Designing a nanobody against a Tumebacillus repeat protein

The target is a tetratricopeptide repeat group 5 domain-containing protein from Tumebacillus, or possibly one domain of it.

Target sequence: MSWQLEIEHGYELYRQGDHRATLAHFARLRDAYPEVAQVWNESGAMYDRMGEEEQAAPLYERALALGLAGEELLDCLICLGSTYRNISRIEDAVRCLEEAQRLEPGNLAVRAFLSLALVEAGRGVEAVQILGQTLLQESQDANLQRYARALGTYFAASGKQSENG

The binder is a nanobody, starting from this sequence: EVQLVESGGGLVQPGGSLRLSCAASGGTSRIYTMGWFRQAPGKEREFVAAIFMVLGFTAYADSVKGRFTISADNSKNTAYLQMNSLKPEDTAVYYCAKGLGLANKDWGQGTLVTVSS

Co-folded model of the target and the binder:
Amino acid sequence: MSWQLEIEHGYELYRQGDHRATLAHFARLRDAYPEVAQVWNESGAMYDRMGEEEQAAPLYERALALGLAGEELLDCLICLGSTYRNISRIEDAVRCLEEAQRLEPGNLAVRAFLSLALVEAGRGVEAVQILGQTLLQESQDANLQRYARALGTYFAASGKQSENG
Amino acid sequence: EVQLVESGGGLVQPGGSLRLSCAASGGTSRIYTMGWFRQAPGKEREFVAAIFMVLGFTAYADSVKGRFTISADNSKNTAYLQMNSLKPEDTAVYYCAKGLGLANKDWGQGTLVTVSS
């Protein structure tokens, strides 16, 4: 049976509510397919779904080391970054999410998760800049757009104040 | 399009050390993962170690864990494999690869490591 089908079976066990069997199944997959990055990635995601973020982090890390590409790479960086924030590894969360941003600068989910990590890192001014510029870029609301030039200036100035402080 | 060049192989006695290098050049895509495989005579290629270049996460085959260390210089697109406490069973041609997923076929030409008493 392919590892893709075995992952699907693991999700079926999870949907049935048998968490112990689910984790045992993914542990067997990691033993059988130790070089398949997606097996490690999905193992991390499973621990994450169960609220076991401390166990999820090293599994995501190994998935990245083994090689992910495209959407899987981006999703893993987002999930690992969010996991790091949840376990209070804030500097690691920021580094991870900044890499996700470099991979896909226009990704709004990345901007949201990065902003959350930045607030936790005491860099809330940067978070306001990111989300404020995103609001101006993405909203078509006429009430907001009437003030876009002024707000754009003020969002940019917030970062200048923080960097000089 | 990406060219991978391995170096650092040689003949060494059991218990000795070698350091392999893999430099990547060409191509337009950022390299996120680099790693090493090896192939002993009459055997299939097997995974040795890999690194996520920018953030430094590593993975090792059980047979080399604790003896081998992979590292990276992301600014040079170069990965290094420090091999300590070498054993005769480490004798193989070592191949560098980028993107170690199932479909990745970008290999260097290899560098021979011989461990012989």

The site is mostly helical. On the target, L64, L66, L73, L77, L80 and L103 offer hydrophobic surface, E61, R62, R95, E99 and R102 bring charge, and loops contribute E35 and the stretch from G67 to A69. Residues are numbered sequentially along each chain, without an antibody numbering scheme.

None of these binders has been made or tested, so every structure and outcome is computed. Each design is compared with the template, meaning the best design so far.

In the starting template, the binder's T33 in CDR1 hydrogen-bonds to the backbone of target L64 and rests on G67, while its F52 in CDR2 lies against target L64, L73 and L77. How would you rate T33L/F52L? Very harmful, by prediction. No reliable pose emerges. Leucine cannot make threonine's side-chain hydrogen bond or offer phenylalanine's flat face, and either loss could be responsible.

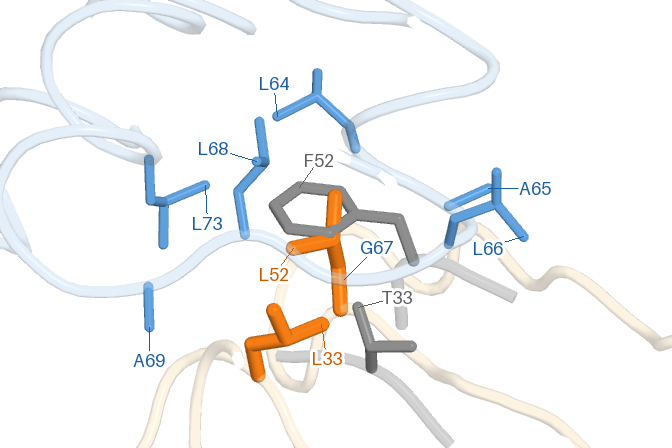
T33L/F52L beside target L64, G67 and L73, with old side chains gray, new ones orange and target residues blue. Throughout, dashed lines are the polar contacts of just the one model drawn; only those that persist from model to model count as bonds in the text.

The binder's T58, in CDR2, only grazes target A65. What is the predicted effect of T58R? Negative. Arginine grazes A65 just as lightly, so the contacts do not explain the decline, and we keep threonine.

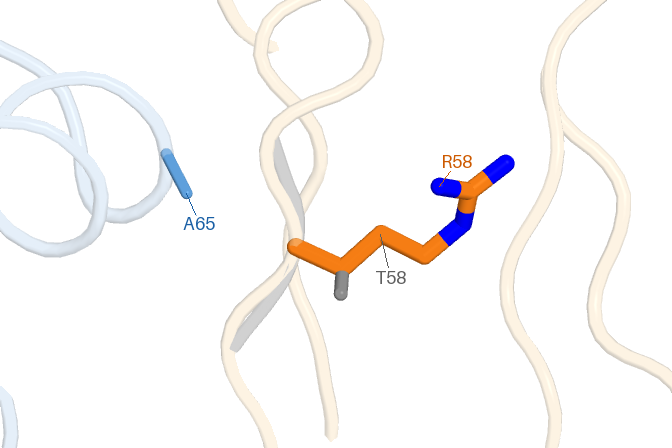
T58R beside target A65.

The binder's Y32, in CDR1, touches target L73 and L103, and its L55, in CDR2, leans on target R95. Does Y32F/L55W tend to improve binding or spoil it? It is expected to spoil it badly, leaving the binder without a dependable placement. Removing a hydroxyl is a modest change and installing tryptophan a bulky one, which makes crowding plausible, but this design cannot separate the two.

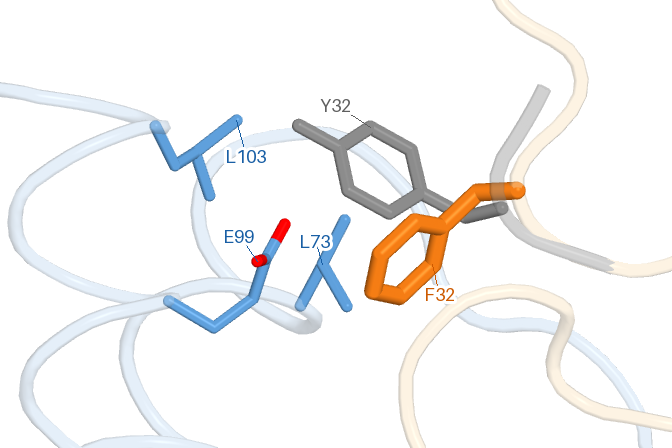
Y32F laid onto the template's pose, near target L73, E99 and L103.

The binder's A50, in CDR2, makes glancing contact with target A65. Would you class A50Y as enhancing, neutral or detrimental? Strongly detrimental to computed affinity. The complex no longer takes a clear shape. A light contact need not mean spare room, and the ring probably does not fit where the methyl group sits.

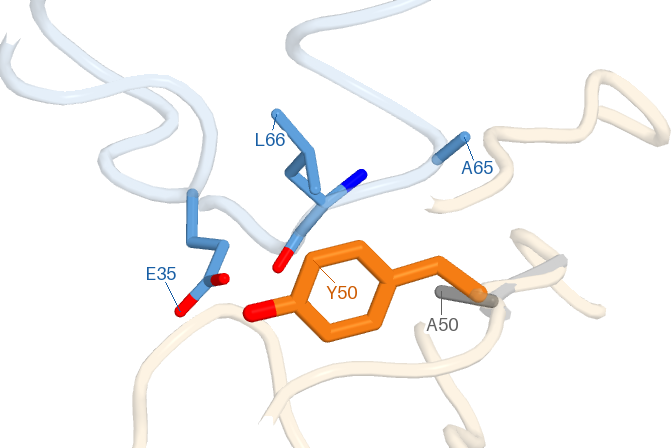
A50Y laid onto the template's pose, near target E35, A65 and L66.

Return to the binder's F52 and its neighbors, target L64, L73 and L77. Would F52Y bind any differently from the template? Yes, it is predicted to bind more strongly. Tyrosine keeps L64 and gives up L73 and L77, but now lies against target E99 and hydrogen-bonds to it. Pairing a hydroxyl with that carboxylate seems to repay the lost contacts. F52Y enters the template.

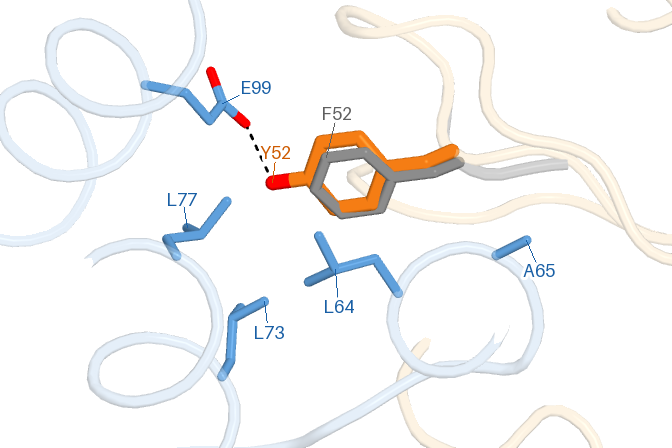
F52Y among target L64, L73, L77 and E99.

In this template, the binder's L55 nestles against target R95, C96 and E99. What happens to binding with L55N? It likely drops sharply, and the binder's position becomes uncertain. Arginine and glutamate have hydrocarbon stems beneath their charged tips, and leucine probably covers these better than a polar amide can.

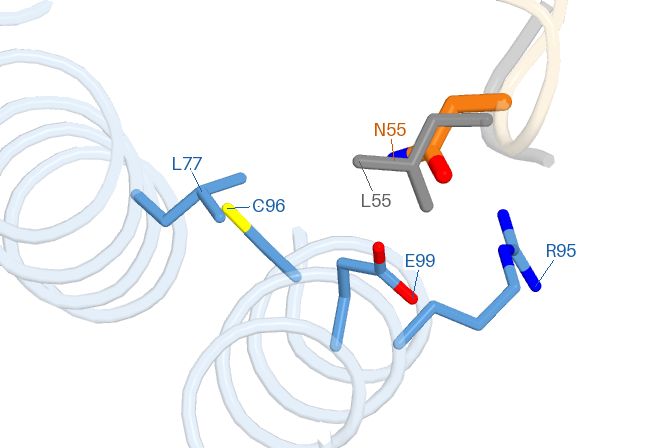
L55N near target R95, C96 and E99.

The binder's A59, in CDR2, sits against target R62 and L66. How does A59W rate? Very harmful, the prediction says, with no convincing complex. Alanine already reaches the target here, so the largest side chain presumably pushes the surfaces apart.

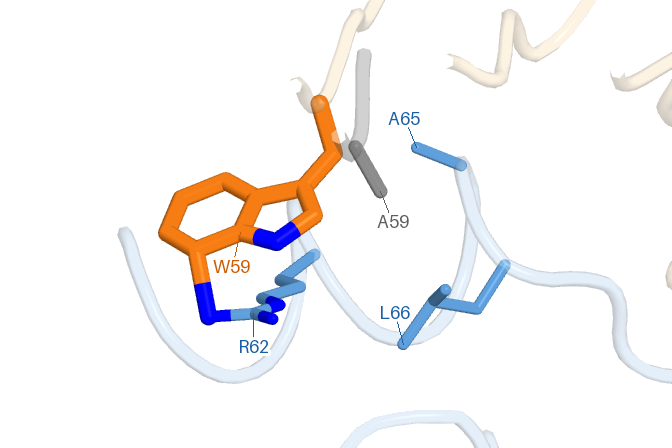
A59W beside target R62, A65 and L66.

Consider again the binder's A50, at the edge of target A65. What does A50R do to modelled binding? Negative, and heavily so. No trustworthy pose is found. A flexible, charged side chain fares as poorly as the aromatic one, which points to size as the shared problem.

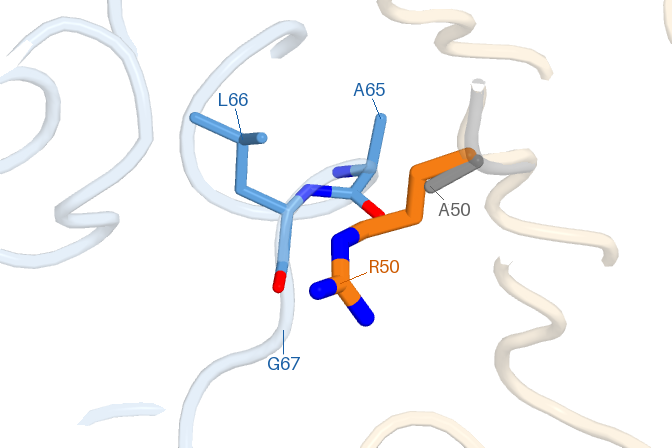
A50R laid onto the template's pose, near target A65, L66 and G67.

The binder's F57, in CDR2, spreads across target E61, L64, L80 and Y84. Can you tell whether F57N helps or spoils binding? It is predicted to spoil it severely, and the docking is left unresolved. Asparagine is probably too small and too polar to cover this broad, largely hydrophobic patch.

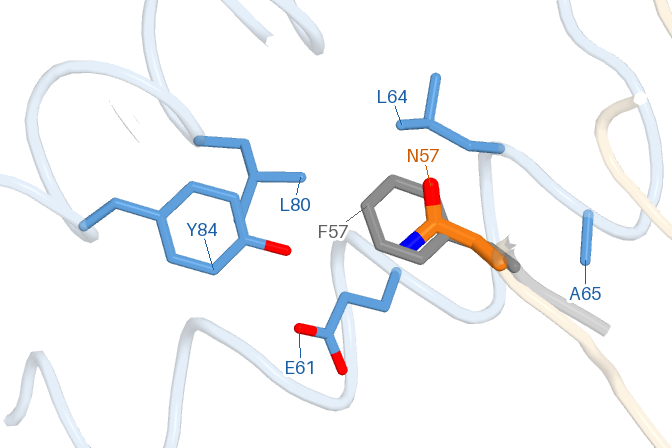
F57N among target E61, L64, L80 and Y84.

The binder's Y52 touches target L64 and hydrogen-bonds to E99, and its V54, also in CDR2, rests on that same glutamate. Is Y52F/V54S enhancing, neutral or detrimental? Enhancing, by prediction. Phenylalanine regains L73 and L77 while still touching L64 and E99, and serine takes over the hydrogen bond. The likely benefit is that both the leucines and the carboxylate now have suitable partners. This becomes the template, differing from the start only by V54S.

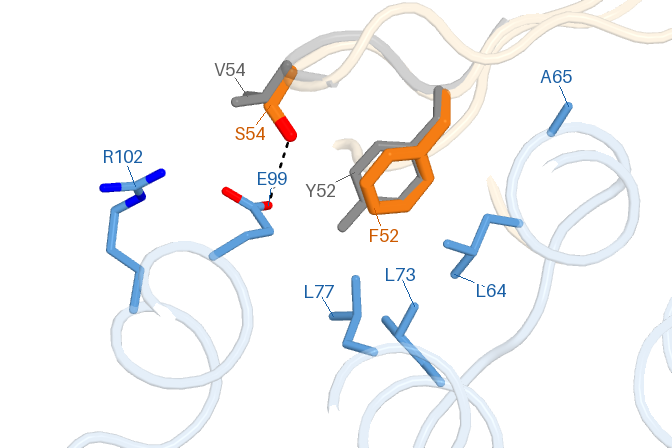
Y52F/V54S near target L64, L73, L77 and E99.

Now the binder's Y32 lies on target L73 and L103, and its F52 on target L64, L73, L77 and E99. Would Y32L/F52Y change how strongly it binds? No, the computed result is essentially the same. Leucine keeps only L103, tyrosine again trades L73 and L77 for a hydrogen bond to E99, and the binder's T33 loses its hold on target L64 and G67. Gains and losses may cancel, and the template stands.

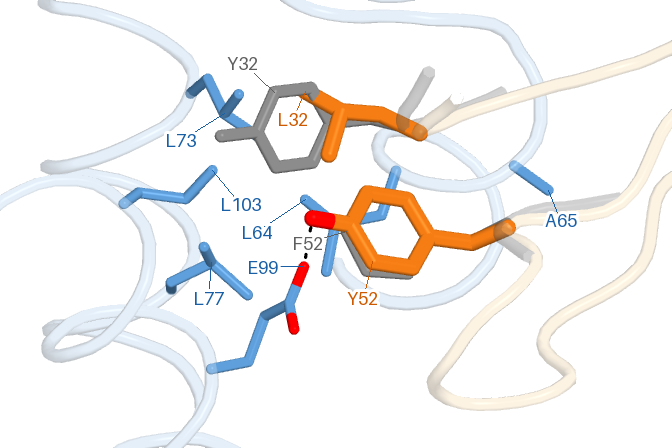
Y32L/F52Y near target L64, L73, E99 and L103.

Take the binder's Y32 alone, still on target L73 and L103. Where does binding go with Y32F? It likely stays put. Phenylalanine touches the same leucines, so the hydroxyl appears dispensable. That casts suspicion on the tryptophan in Y32F/L55W, although the template was different then. We keep tyrosine.

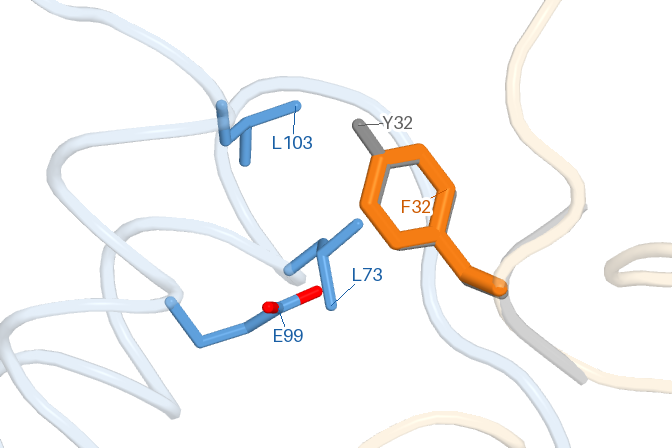
Y32F beside target L73, E99 and L103.

The binder's F52 still meets target L64, L73, L77 and E99, while its L100, in CDR3, lies along target L68 and A69. What rating would you give F52I/L100D? Very harmful to predicted binding. The binder finds no settled position. Losing the ring could be costly, as could placing a charge against a nonpolar loop, and we cannot divide the blame.

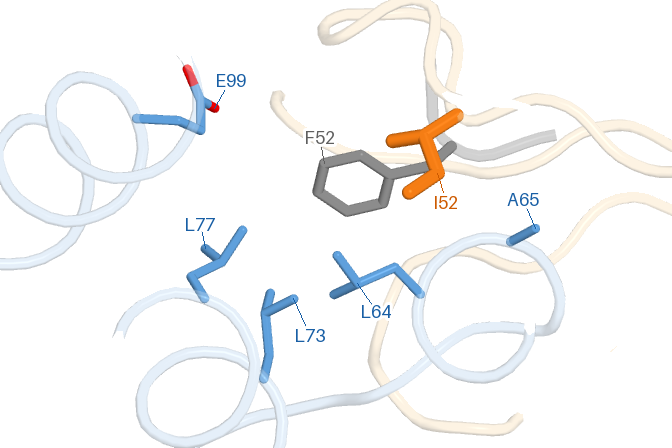
F52I among target L64, L73, L77 and E99.

The binder's G99, in CDR3, just brushes target G67. What verdict describes the expected effect of G99I? Positive. Isoleucine settles against G67, and the interface shifts around it. The binder's I31 gains target L103, and its L102 gains target W3 and V36. Meanwhile its R30 loses a salt bridge to target E99, and its Y32 leaves target L73 and L103. The new hydrophobic contacts apparently outweigh those losses, and G99I joins the template.

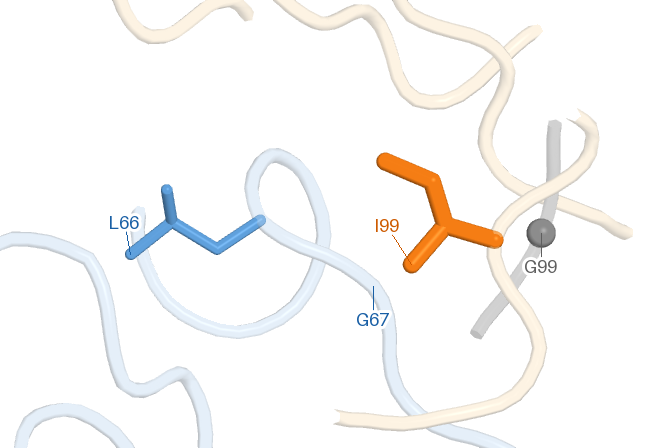
G99I beside target L66 and G67.

Here the binder's F52 covers target L64, L73 and L77, and its T58 skims target R62 and A65. Does F52V/T58Q tend to improve or spoil binding? It spoils it badly in the prediction, which yields no credible arrangement. Valine may be too short to span the leucines, but position 58 has already proved sensitive, so either edit could contribute.

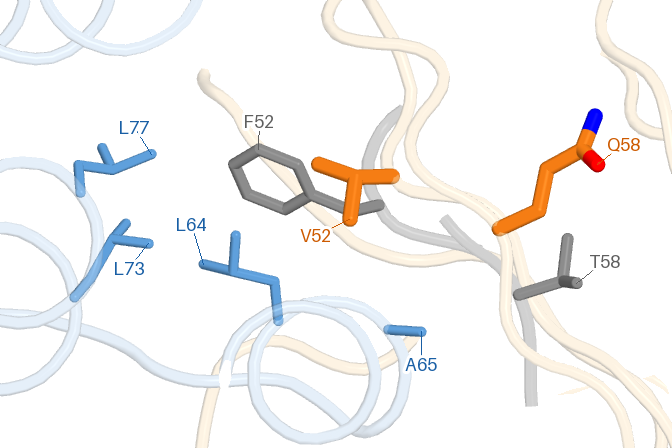
F52V/T58Q near target L64, A65, L73 and L77.

The binder's T33 still hydrogen-bonds to the backbone of target L64 and touches G67. Which class does T33N fall into: enhancing, neutral or detrimental? Strongly detrimental, as modelled, with no well-defined pose. Asparagine can donate a hydrogen bond too, but its reach and shape differ, so threonine's compact fit probably matters along with its polarity.

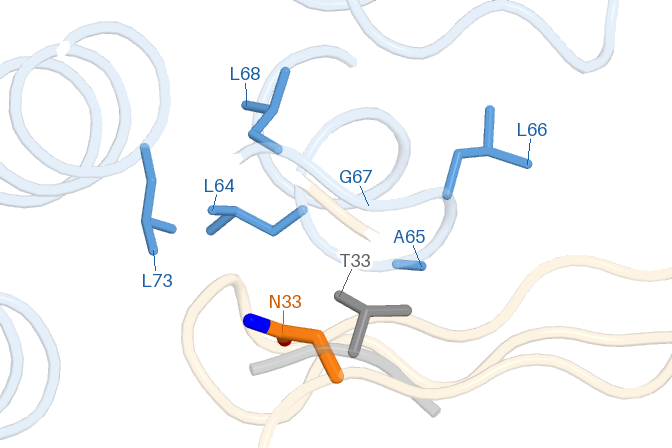
T33N laid onto the template's pose, near target L64, G67 and L68.

The binder's L55 now leans on target R95 and E99. Would L55E bind differently from the template? Yes, far more weakly, by prediction. No reliable complex forms. Glutamate might pair with R95, but it also brings like charge toward E99. Taken with L55N, this suggests a need for a nonpolar side chain.

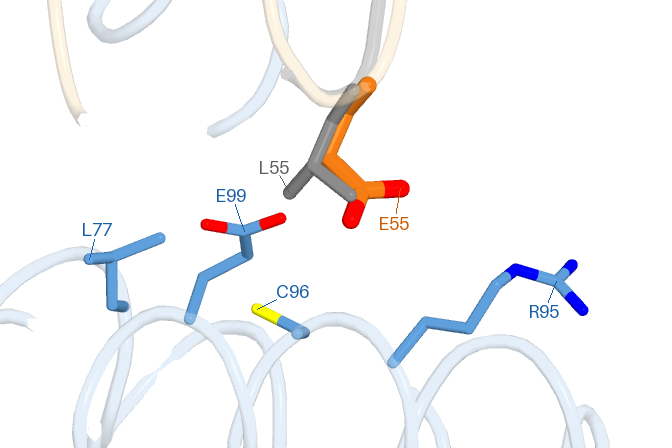
L55E near target R95, C96 and E99.

The binder's L102, in CDR3, touches target W3 and V36. What becomes of binding with L102I? It likely holds steady. Isoleucine keeps V36 and loses W3, while the binder's L100 picks up target A69. This looks like an even exchange of hydrophobic contacts, and leucine stays.

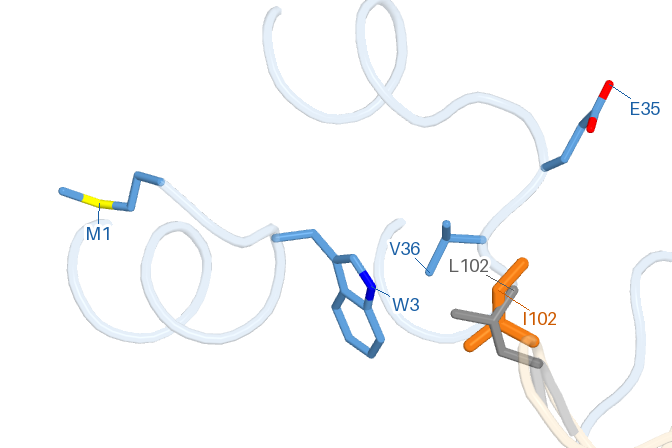
L102I near target W3, E35 and V36.

The best design overall carries V54S/G99I. It is predicted to bind far better than the start, and its modelled interface is a confident one.

Final sequence: EVQLVESGGGLVQPGGSLRLSCAASGGTSRIYTMGWFRQAPGKEREFVAAIFMSLGFTAYADSVKGRFTISADNSKNTAYLQMNSLKPEDTAVYYCAKILGLANKDWGQGTLVTVSS

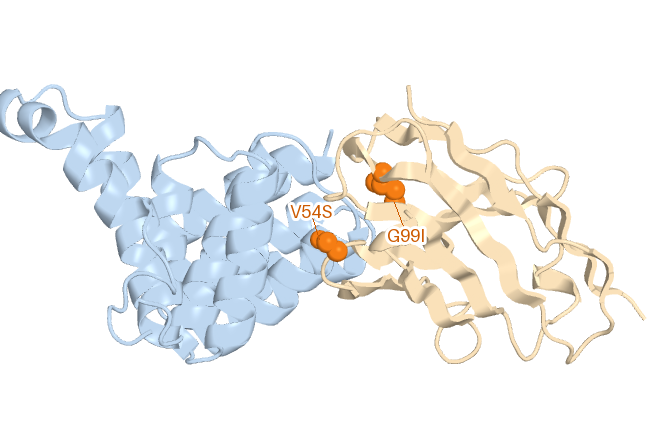
The final complex, with the target pale blue, the binder pale orange and the side chains that differ from the start as orange spheres.

What, then, does this target want? The predictions favor a hydrophobic center supplied by CDR2: an aromatic ring at binder position 52 over target L64, L73 and L77, phenylalanine at 57 against target E61, L64 and L80, and leucine at 55 along target R95 and E99. They also favor a hydrogen-bond donor for target E99, with serine at 54 alongside phenylalanine at 52 preferred to tyrosine at 52 alongside valine. Threonine at 33 suits the backbone of target L64.

Around that center, the favored contacts are nonpolar: isoleucine at binder position 99 on target G67, and leucine or isoleucine at 102 by target V36. The binder's I31 on target R102 and L103, and its framework F47 on target E35 and L66, complete the interface, though neither was varied. Position 32 tolerates some change.

The predictions argue against bulk at binder positions 50 and 59, polar or charged replacements at 55, asparagine at 33 or 57, and arginine at 58. Aliphatic replacements at 52 also look risky, although each was tried only together with another edit.